Sequence changes in a minibinder against a secreted protein

The target is a secreted protein, possibly a single domain of it: MKKMLVASTMLFSVLIFGQEKSGAKQFWENLQKQCGKSFEGEVKEGAANDTFRDKKLVMHVRNCDENTIRIPFFVGDDKSRTWVLTYKNDRIQLKHDHRHEDGSEDKVTQYGGTTSNSGSSTLQFFPADQQTCDLIPNASANVWWITLDETSFTYNLRRIGSDRLFTVKFDITKVVPTPSAPWGWKG

The starting binder is: GDEEVREELDDLVFPFIPDVARDFGREAEKIFGSPEEARAAYEAAEKLLLSPALYRGEKPEISPEERRLVEELAEKTGNPRLARILRLLLALSR

The predicted pose of the binder on its target:
């Protein structure tokens, strides 16, 4: 009895110390817990241009592998956008997949960046990478970040040197009906 | 001046430059009668939007034919936001 209790206590201690997770790993696992769910959002900051004005905004955590999470972002009937998050070497990469209605890739696609550190369990920060700078010169100073806590997911974009901010906030306490697949989805 | 034009352009395109580029293509397909003309028009508009010169505070160059196609796109689009973006890009080009 005491030997098993002592062994269990030491095993738990070893697991706790050996399982201490970085901010990036905690963020990743917390996002994976939302897999399969869809949430409604709203623009909290930024220009209410015609692209998003009066549109229903839905994110769907549609596909979750060990190292990849794909999140379609629906803007009304526009199903062109998927956030593609990749976990590797304690860093998270954000890329934007953009599709035409016929499912073919948009010319301007796969832009984003990779976190420069482990971030935190609630915040990951993606400066524009060189590929993005080459593809979209006007986006060279873009920084995206994602927040995730018990109640919300936010997607944020700012250009360094500008006071412009774009924020969409999704209420993750309320699951909504899942939209049909984004354009070009193949599984 | 040009600085003010660039500021207004940035206000109009900031959140999602790729969406603007896609919308140029969709509008050109509606406006121009042939696929070749539509492609030439949106490629010219996209060239201005994505020009490194524009980011550096310089004026992108386009040919007289490219300018004419972008002007026609700006005039004929039923999307006032896209029309304004196209006119600002033209104002910043040479």
């Amino acid at each position: 009895m005491k030997k098993m209790l002592v062994a269990s206590t030491m095993l738990f201690s070893v697991l706790i110390f050996g399982q201490e997770k970085s901010g990036a790993k905690q963020f990743w696992e917390n996002l994976q817990k939302q897999c399969g769910k869809s949430f409604e959002g709203e623009v909290k900051e930024g220009a209410a241009n015609d692209t998003f004005r009066d549109k229903k905004l839905v994110m769907h955590v549609r596909n979750c592998d060990e190292n990849t999470i794909r999140i379609p972002f629906f803007v009304g009937d526009d199903k062109s956008r998927t956030w593609v998050l990749t976990y590797k070497n304690d860093r998270i990469q954000l890329k934007h997949d953009h599709r035409h209605e016929d499912g073919s890739e948009d010319k301007v696609t796969q832009y984003g960046g990779t976190t420069s550190n482990s971030g935190s369990s609630t915040l990951q920060f993606f400066p524009a990478d060189q590929q993005t700078c080459d593809l979209i010169p006007n986006a060279s100073a873009n920084v995206w970040w994602i927040t995730l806590d018990e109640t919300s997911f936010t997607y944020n974009l700012r250009r360094i040197g500008s006071d412009r901010l774009f924020t969409v906030k999704f209420d993750i306490t309320k699951v909504v009906p899942t939209p049909s697949a984004p354009w070009g989805w193949k599984g | 001046g040009d600085e003010e034009v660039r500021e207004e352009l940035d206000d109009l395109v900031f959140p999602f430059i790729p969406d603007v580029a896609r919308d140029f293509g969709r509008e050109a397909e509606k406006i121009f009668g042939s696929p070749e003309e539509a492609r030439a028009a949106y490629e010219a508009a996209e060239k201005l939007l994505l020009s490194p010169a524009l980011y550096r505070g310089e004026k992108p160059e386009i040919s007289p034919e490219e300018r004419r196609l972008v002007e026609e796109l700006a005039e004929k689009t039923g999307n006032p936001r896209l029309a304004r973006i196209l006119r600002l890009l033209l104002a910043l080009s040479r």

All structures and outcomes here are computed rather than measured, with the effect of each change inferred from the predicted interface.

1. Q: The binder takes leucine in place of Phe14, a loop residue lying against the target's Leu157, Arg159, Arg164 and Leu165. Does this mutant gain or lose affinity? A: It is predicted to lose affinity, so the starting design remains the running best. The mutant has no reliably modelled position on the target. Leucine probably cannot cover the surface that the broad aromatic ring does.

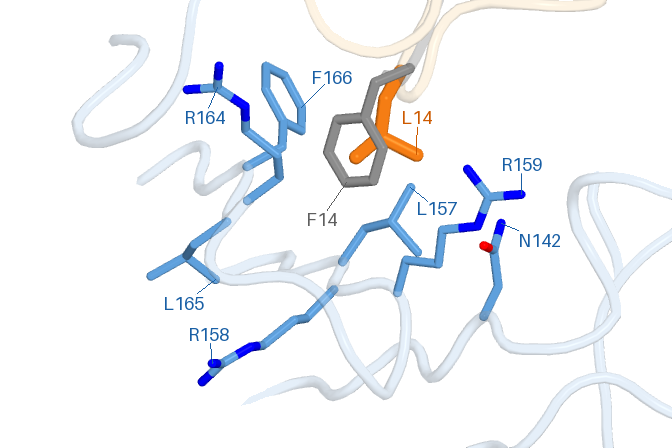
Leucine (orange) in place of Phe14 (gray), with target residues in blue, including Leu157, Arg159, Arg164 and Leu165. Dashes in these pictures mark polar contacts in a single prediction; a bond that most other predictions lack is treated as absent in the text.

2. Q: Valine goes in place of Tyr55, which rests on the target's Pro137, Asn138 and Ser140 from binder helix 4. Is the binder stronger, weaker or unchanged? A: Stronger, by prediction, and this mutant becomes the running best. Valine keeps Pro137 and Asn138 but gives up Ser140. A compact side chain may suit this target loop, though the contacts alone do not explain the gain.

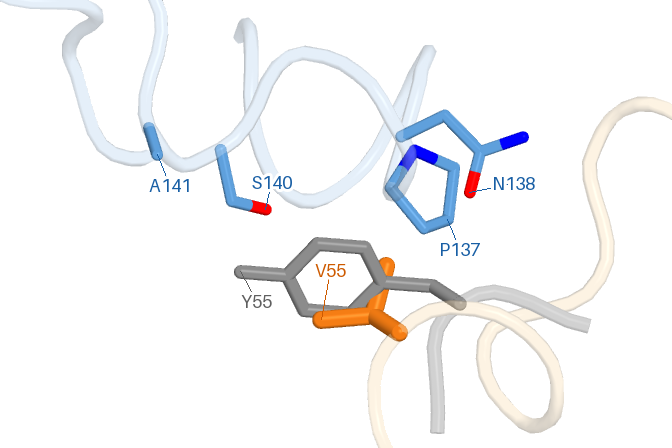
Valine in place of Tyr55, beside the target's Pro137, Asn138 and Ser140.

3. Q: Pro18, in binder helix 2, nestles against the target's Val108 and Tyr111. Is aspartate in its place an upgrade or a downgrade? A: A large predicted downgrade. The bound arrangement becomes uncertain, plausibly because pressing a charged group against this largely nonpolar patch strips it of water without offering a partner.

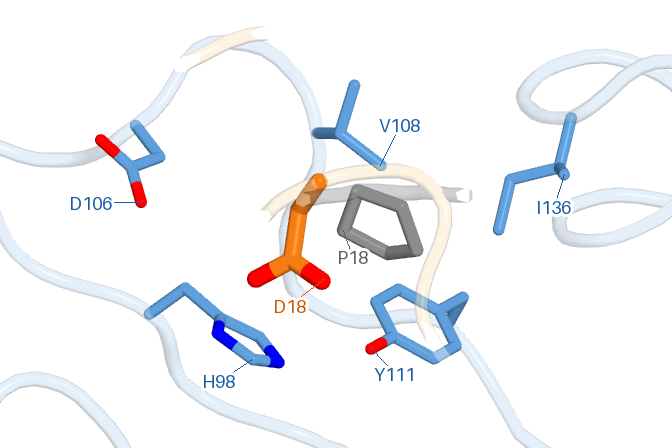
Aspartate in place of Pro18, with the target's Val108, Tyr111 and Ile136.

4. Q: Leu50, in binder helix 3, touches the target's Ile136. With tyrosine in its place, how does binding compare with the running best? A: It is expected to be much weaker. No dependable complex emerges, and a likely reason is that the bulky, rigid ring fits poorly beside Ile136.

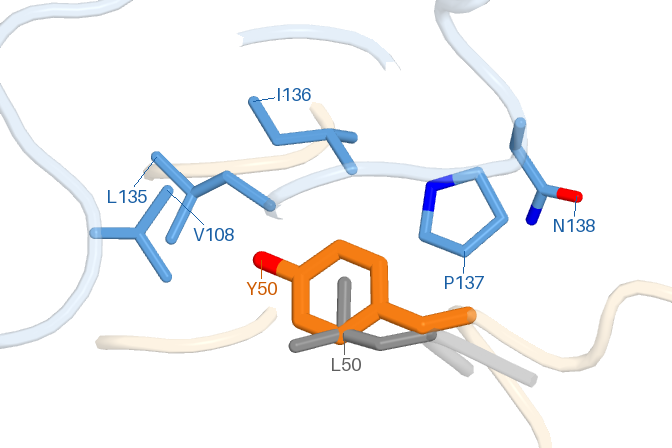
Tyrosine in place of Leu50, near the target's Val108, Ile136 and Pro137.

5. Q: Arg22, in binder helix 2, forms a salt bridge with the target's Asp78 while lying near the target's similarly charged Arg81. What is the expected outcome of histidine in its place? A: Binding is likely impaired. Histidine contacts the target's Ser80 and Asp106, hydrogen bonding to the latter, and the binder's Arg26 takes up a bridge to Asp78. These contacts apparently fall short of replacing a long, positive side chain at position 22.

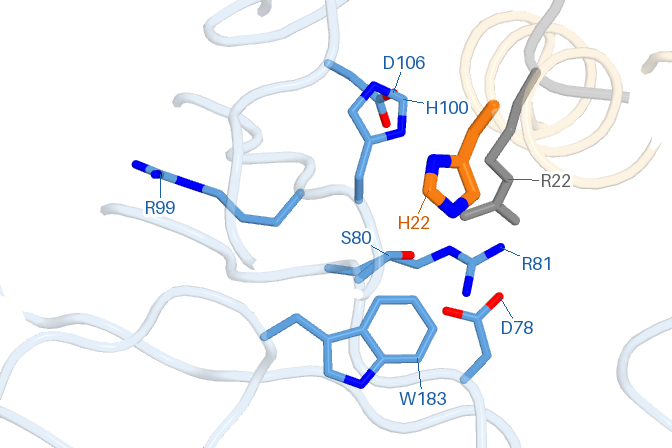
Histidine in place of Arg22, among the target's Asp78, Ser80, Arg81 and Asp106.

6. Q: Leu54, in binder helix 4, only grazes the target's Asn138. Does histidine in its place make the association less stable? A: No, predicted stability is about the same, and the running best keeps leucine. Histidine is just as marginal against Asn138, while the binder's Val55 loses its contact with that residue. Position 54 seems too peripheral to matter much.

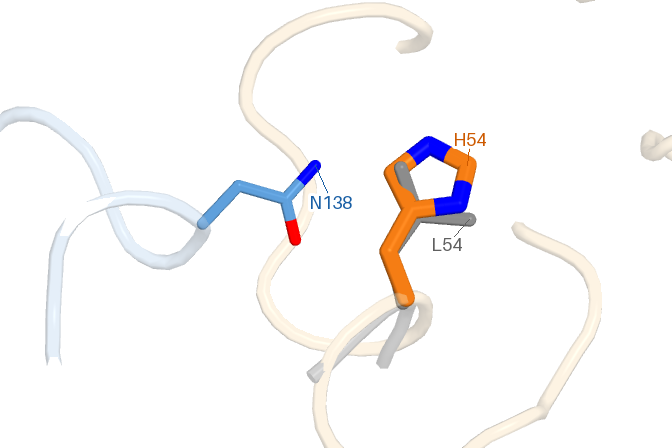
Histidine in place of Leu54, next to the target's Asn138.

7. Q: Ile17, in binder helix 2, leans on the target's Ile136 and Asn138. Does proline in its place raise or lower affinity? A: Predicted affinity falls sharply. The mutant cannot be placed on the target with confidence. Proline removes both the branched hydrophobic side chain and a backbone NH, so it may spoil the packing or distort the helix.

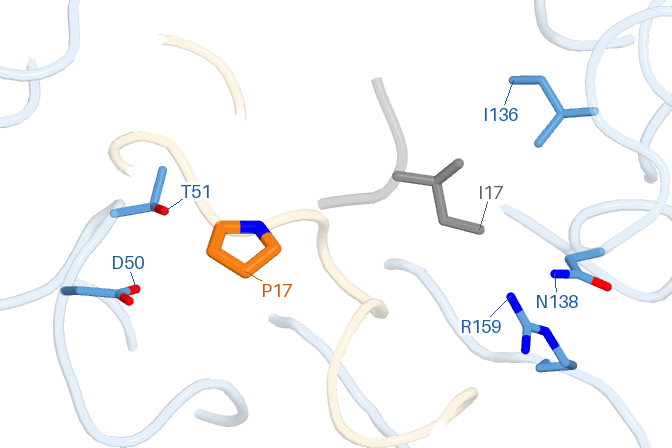
Proline in place of Ile17, overlaid on the earlier design's pose near the target's Ile136 and Asn138.

8. Q: Isoleucine goes in place of Asp19, which forms a salt bridge from binder helix 2 to the target's Arg81. Which bin fits: stronger, weaker or no change? A: Far weaker, as modelled. No trustworthy binding geometry results. Isoleucine cannot pair with the arginine's charge, which suggests that this bridge is an important anchor.

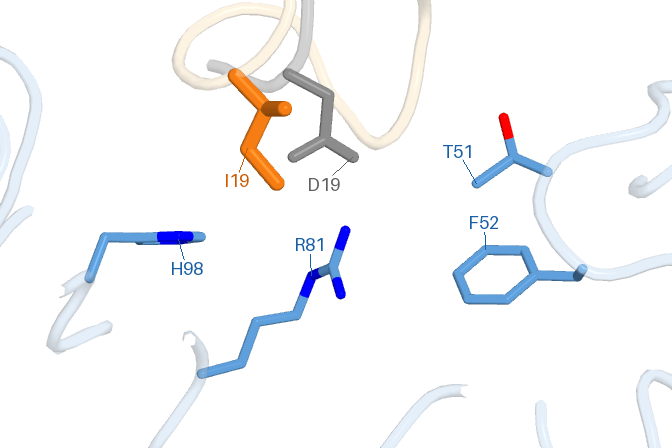
Isoleucine in place of Asp19, with the target's Phe52, Arg81 and His98.

9. Q: Pro15, in a binder loop, sits against the target's Leu157 and Phe166. Is alanine in its place a step up or down for binding? A: A long step down in the prediction, with the binder's placement left in doubt. Proline probably both fills this hydrophobic spot and holds the loop in shape, and the smaller, more flexible alanine would do each less well.

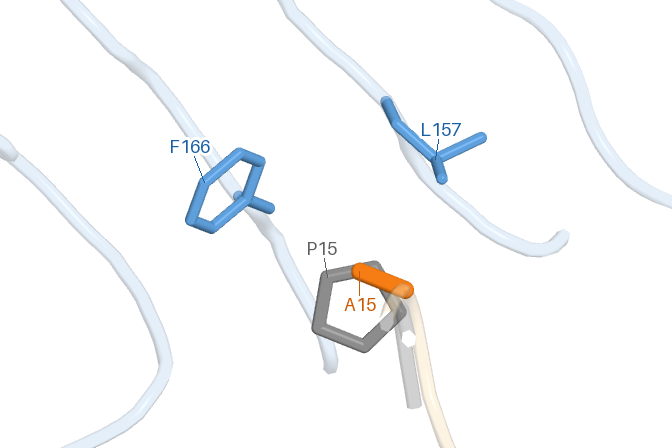
Alanine in place of Pro15, overlaid on the earlier design's pose beside the target's Leu157 and Phe166.

10. Q: Ser51, in a binder loop, just brushes the target's Pro137. How does a mutant with isoleucine in its place bind, compared with the running best? A: Much more weakly, according to the prediction, and without a well-defined complex. So slight a contact does not explain the loss. The loop may need a small or polar residue to turn properly.

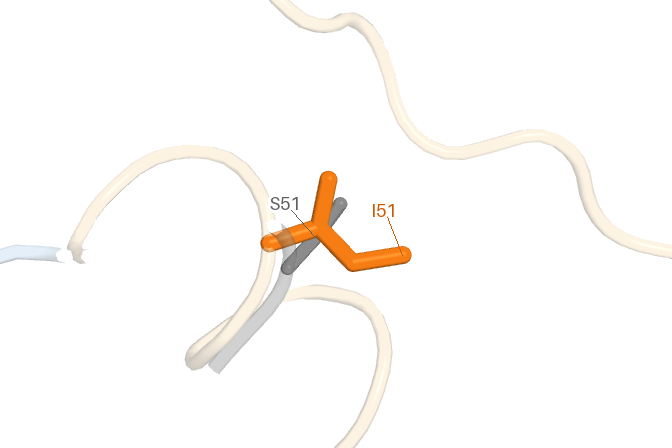
Isoleucine in place of Ser51, overlaid on the earlier design's pose, with no target residue close enough to draw.

11. Q: Tyr42, in binder helix 3, scarcely reaches the target's Lys107. What binding outcome is expected from glutamate in its place? A: A large predicted improvement, and this mutant, which also carries Val55, becomes the running best. Glutamate forms a salt bridge with Lys107. Turning a glancing contact into a pairing of opposite charges is the probable source of the gain.

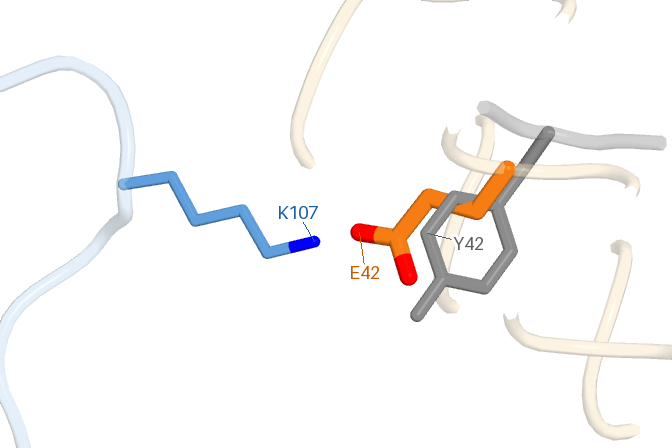
Glutamate in place of Tyr42, with the target's Lys107.

12. Q: In the running best, Arg22 of helix 2 bridges to the target's Asp78 and hydrogen bonds to its Ser80, close to its Arg81. Does isoleucine in place of Arg22 make the association less stable? A: Yes, the modelled association is far less stable. Isoleucine touches the target's Asp106, and the binder's Pro18 gains contact with the target's Ile136. This packing seems a poor trade for the lost salt bridge and hydrogen bond.

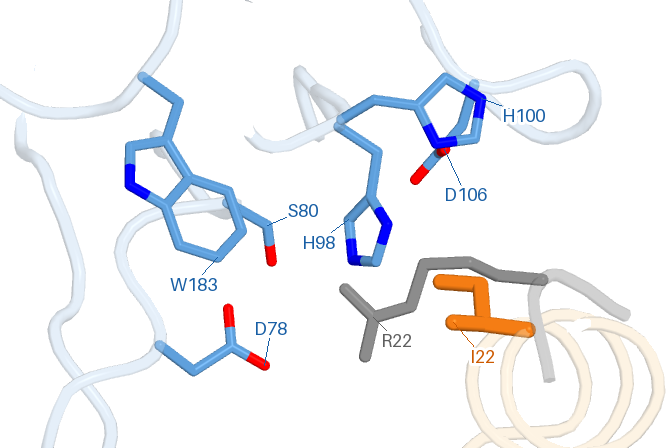
Isoleucine in place of Arg22, among the target's Asp78, Ser80 and Asp106.

13. Q: Methionine goes in place of Leu50, the helix 3 residue that meets the target's Ile136. Is affinity gained or lost? A: Neither; computed affinity is about the same, and leucine stays. Methionine keeps Ile136 and also reaches the target's Val108, to no evident benefit. Its flexible, nonpolar chain presumably adapts to a space that tyrosine's ring does not fit.

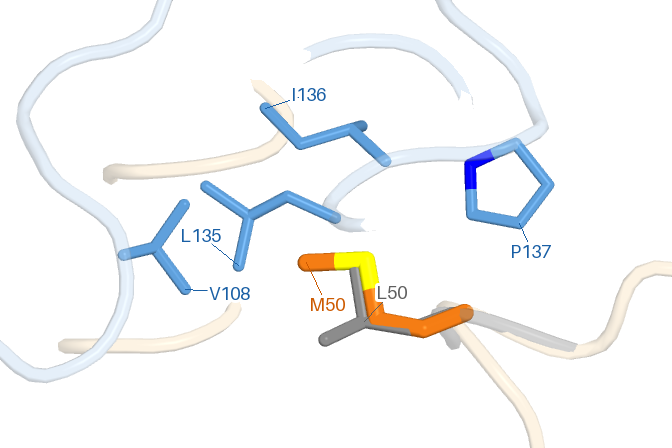
Methionine in place of Leu50, near the target's Val108 and Ile136.

14. Q: Asp11, in binder helix 1, makes a salt bridge with the target's Arg164. Does tyrosine in its place give a stronger binder, a weaker one or no change? A: A much weaker binder is predicted, and its position on the target is unresolved. The lost negative charge is a likely cause, though the added bulk may contribute.

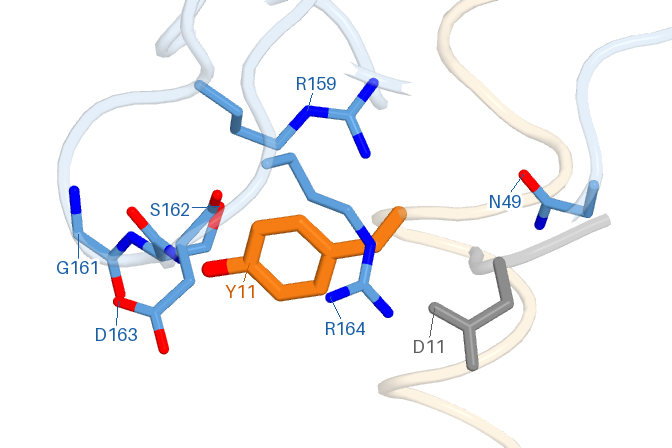
Tyrosine in place of Asp11, overlaid on the earlier design's pose near the target's Arg159 and Arg164.

15. Q: Phe16, in a binder loop, presses against the target's Phe52 and Phe166. Is threonine in its place an upgrade or a downgrade? A: A predicted upgrade, and the change is kept. Threonine contacts the target's Thr51 and Phe52. The binder's Phe14 now reaches the target's Phe166 and makes a backbone hydrogen bond to the target's Asn49. The smaller residue may let the loop settle better, outweighing a new approach of like charges between binder Asp19 and target Asp78.

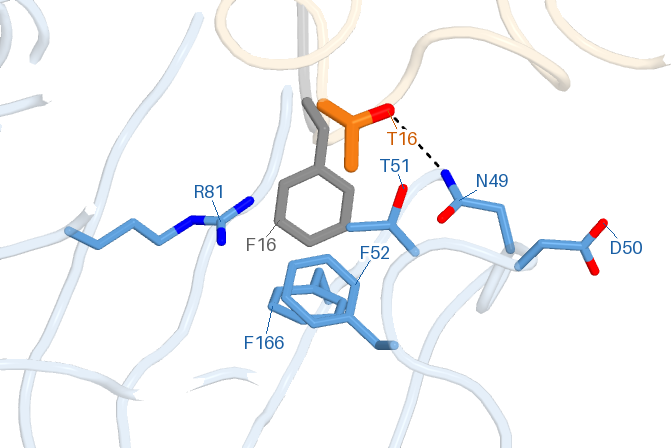
Threonine in place of Phe16, with the target's Asn49, Thr51, Phe52 and Phe166.

The best design overall has threonine in place of Phe16, glutamate in place of Tyr42 and valine in place of Tyr55. It is predicted to bind far better than the start, with a confidently modelled interface. Its sequence is: GDEEVREELDDLVFPTIPDVARDFGREAEKIFGSPEEARAAEEAAEKLLLSPALVRGEKPEISPEERRLVEELAEKTGNPRLARILRLLLALSR

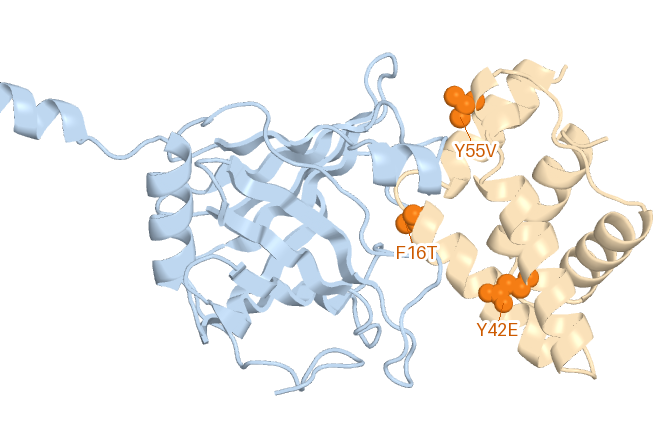
The whole final complex, with the target pale blue, the binder pale orange and the side chains that differ from the start as orange spheres.

For this target, the predictions favor close nonpolar packing supported by matched charges. The packing calls for an aromatic ring at binder position 14 and proline at 15 against the target strands bearing Leu157 and Phe166. It also calls for isoleucine at 17 and leucine or methionine at 50 against target Ile136, and proline at 18 against target Val108 and Tyr111. At binder positions 16 and 55, compact threonine and valine fare better than the aromatic rings.

Acidic residues are favored at binder positions 11, 19 and 42, opposite the target's Arg164, Arg81 and Lys107 respectively. The binder's Glu7, Asp10 and Glu46 also form salt bridges, though no mutant tests them. Position 22 prefers arginine, which in the final model bridges to the target's Asp78 and Asp106.

The predictions argue against trading the charges at binder positions 11, 19 or 22 for neutral side chains, shrinking 14 or 15, or placing proline at 17, an acid at 18, a bulky ring at 50 or isoleucine at 51.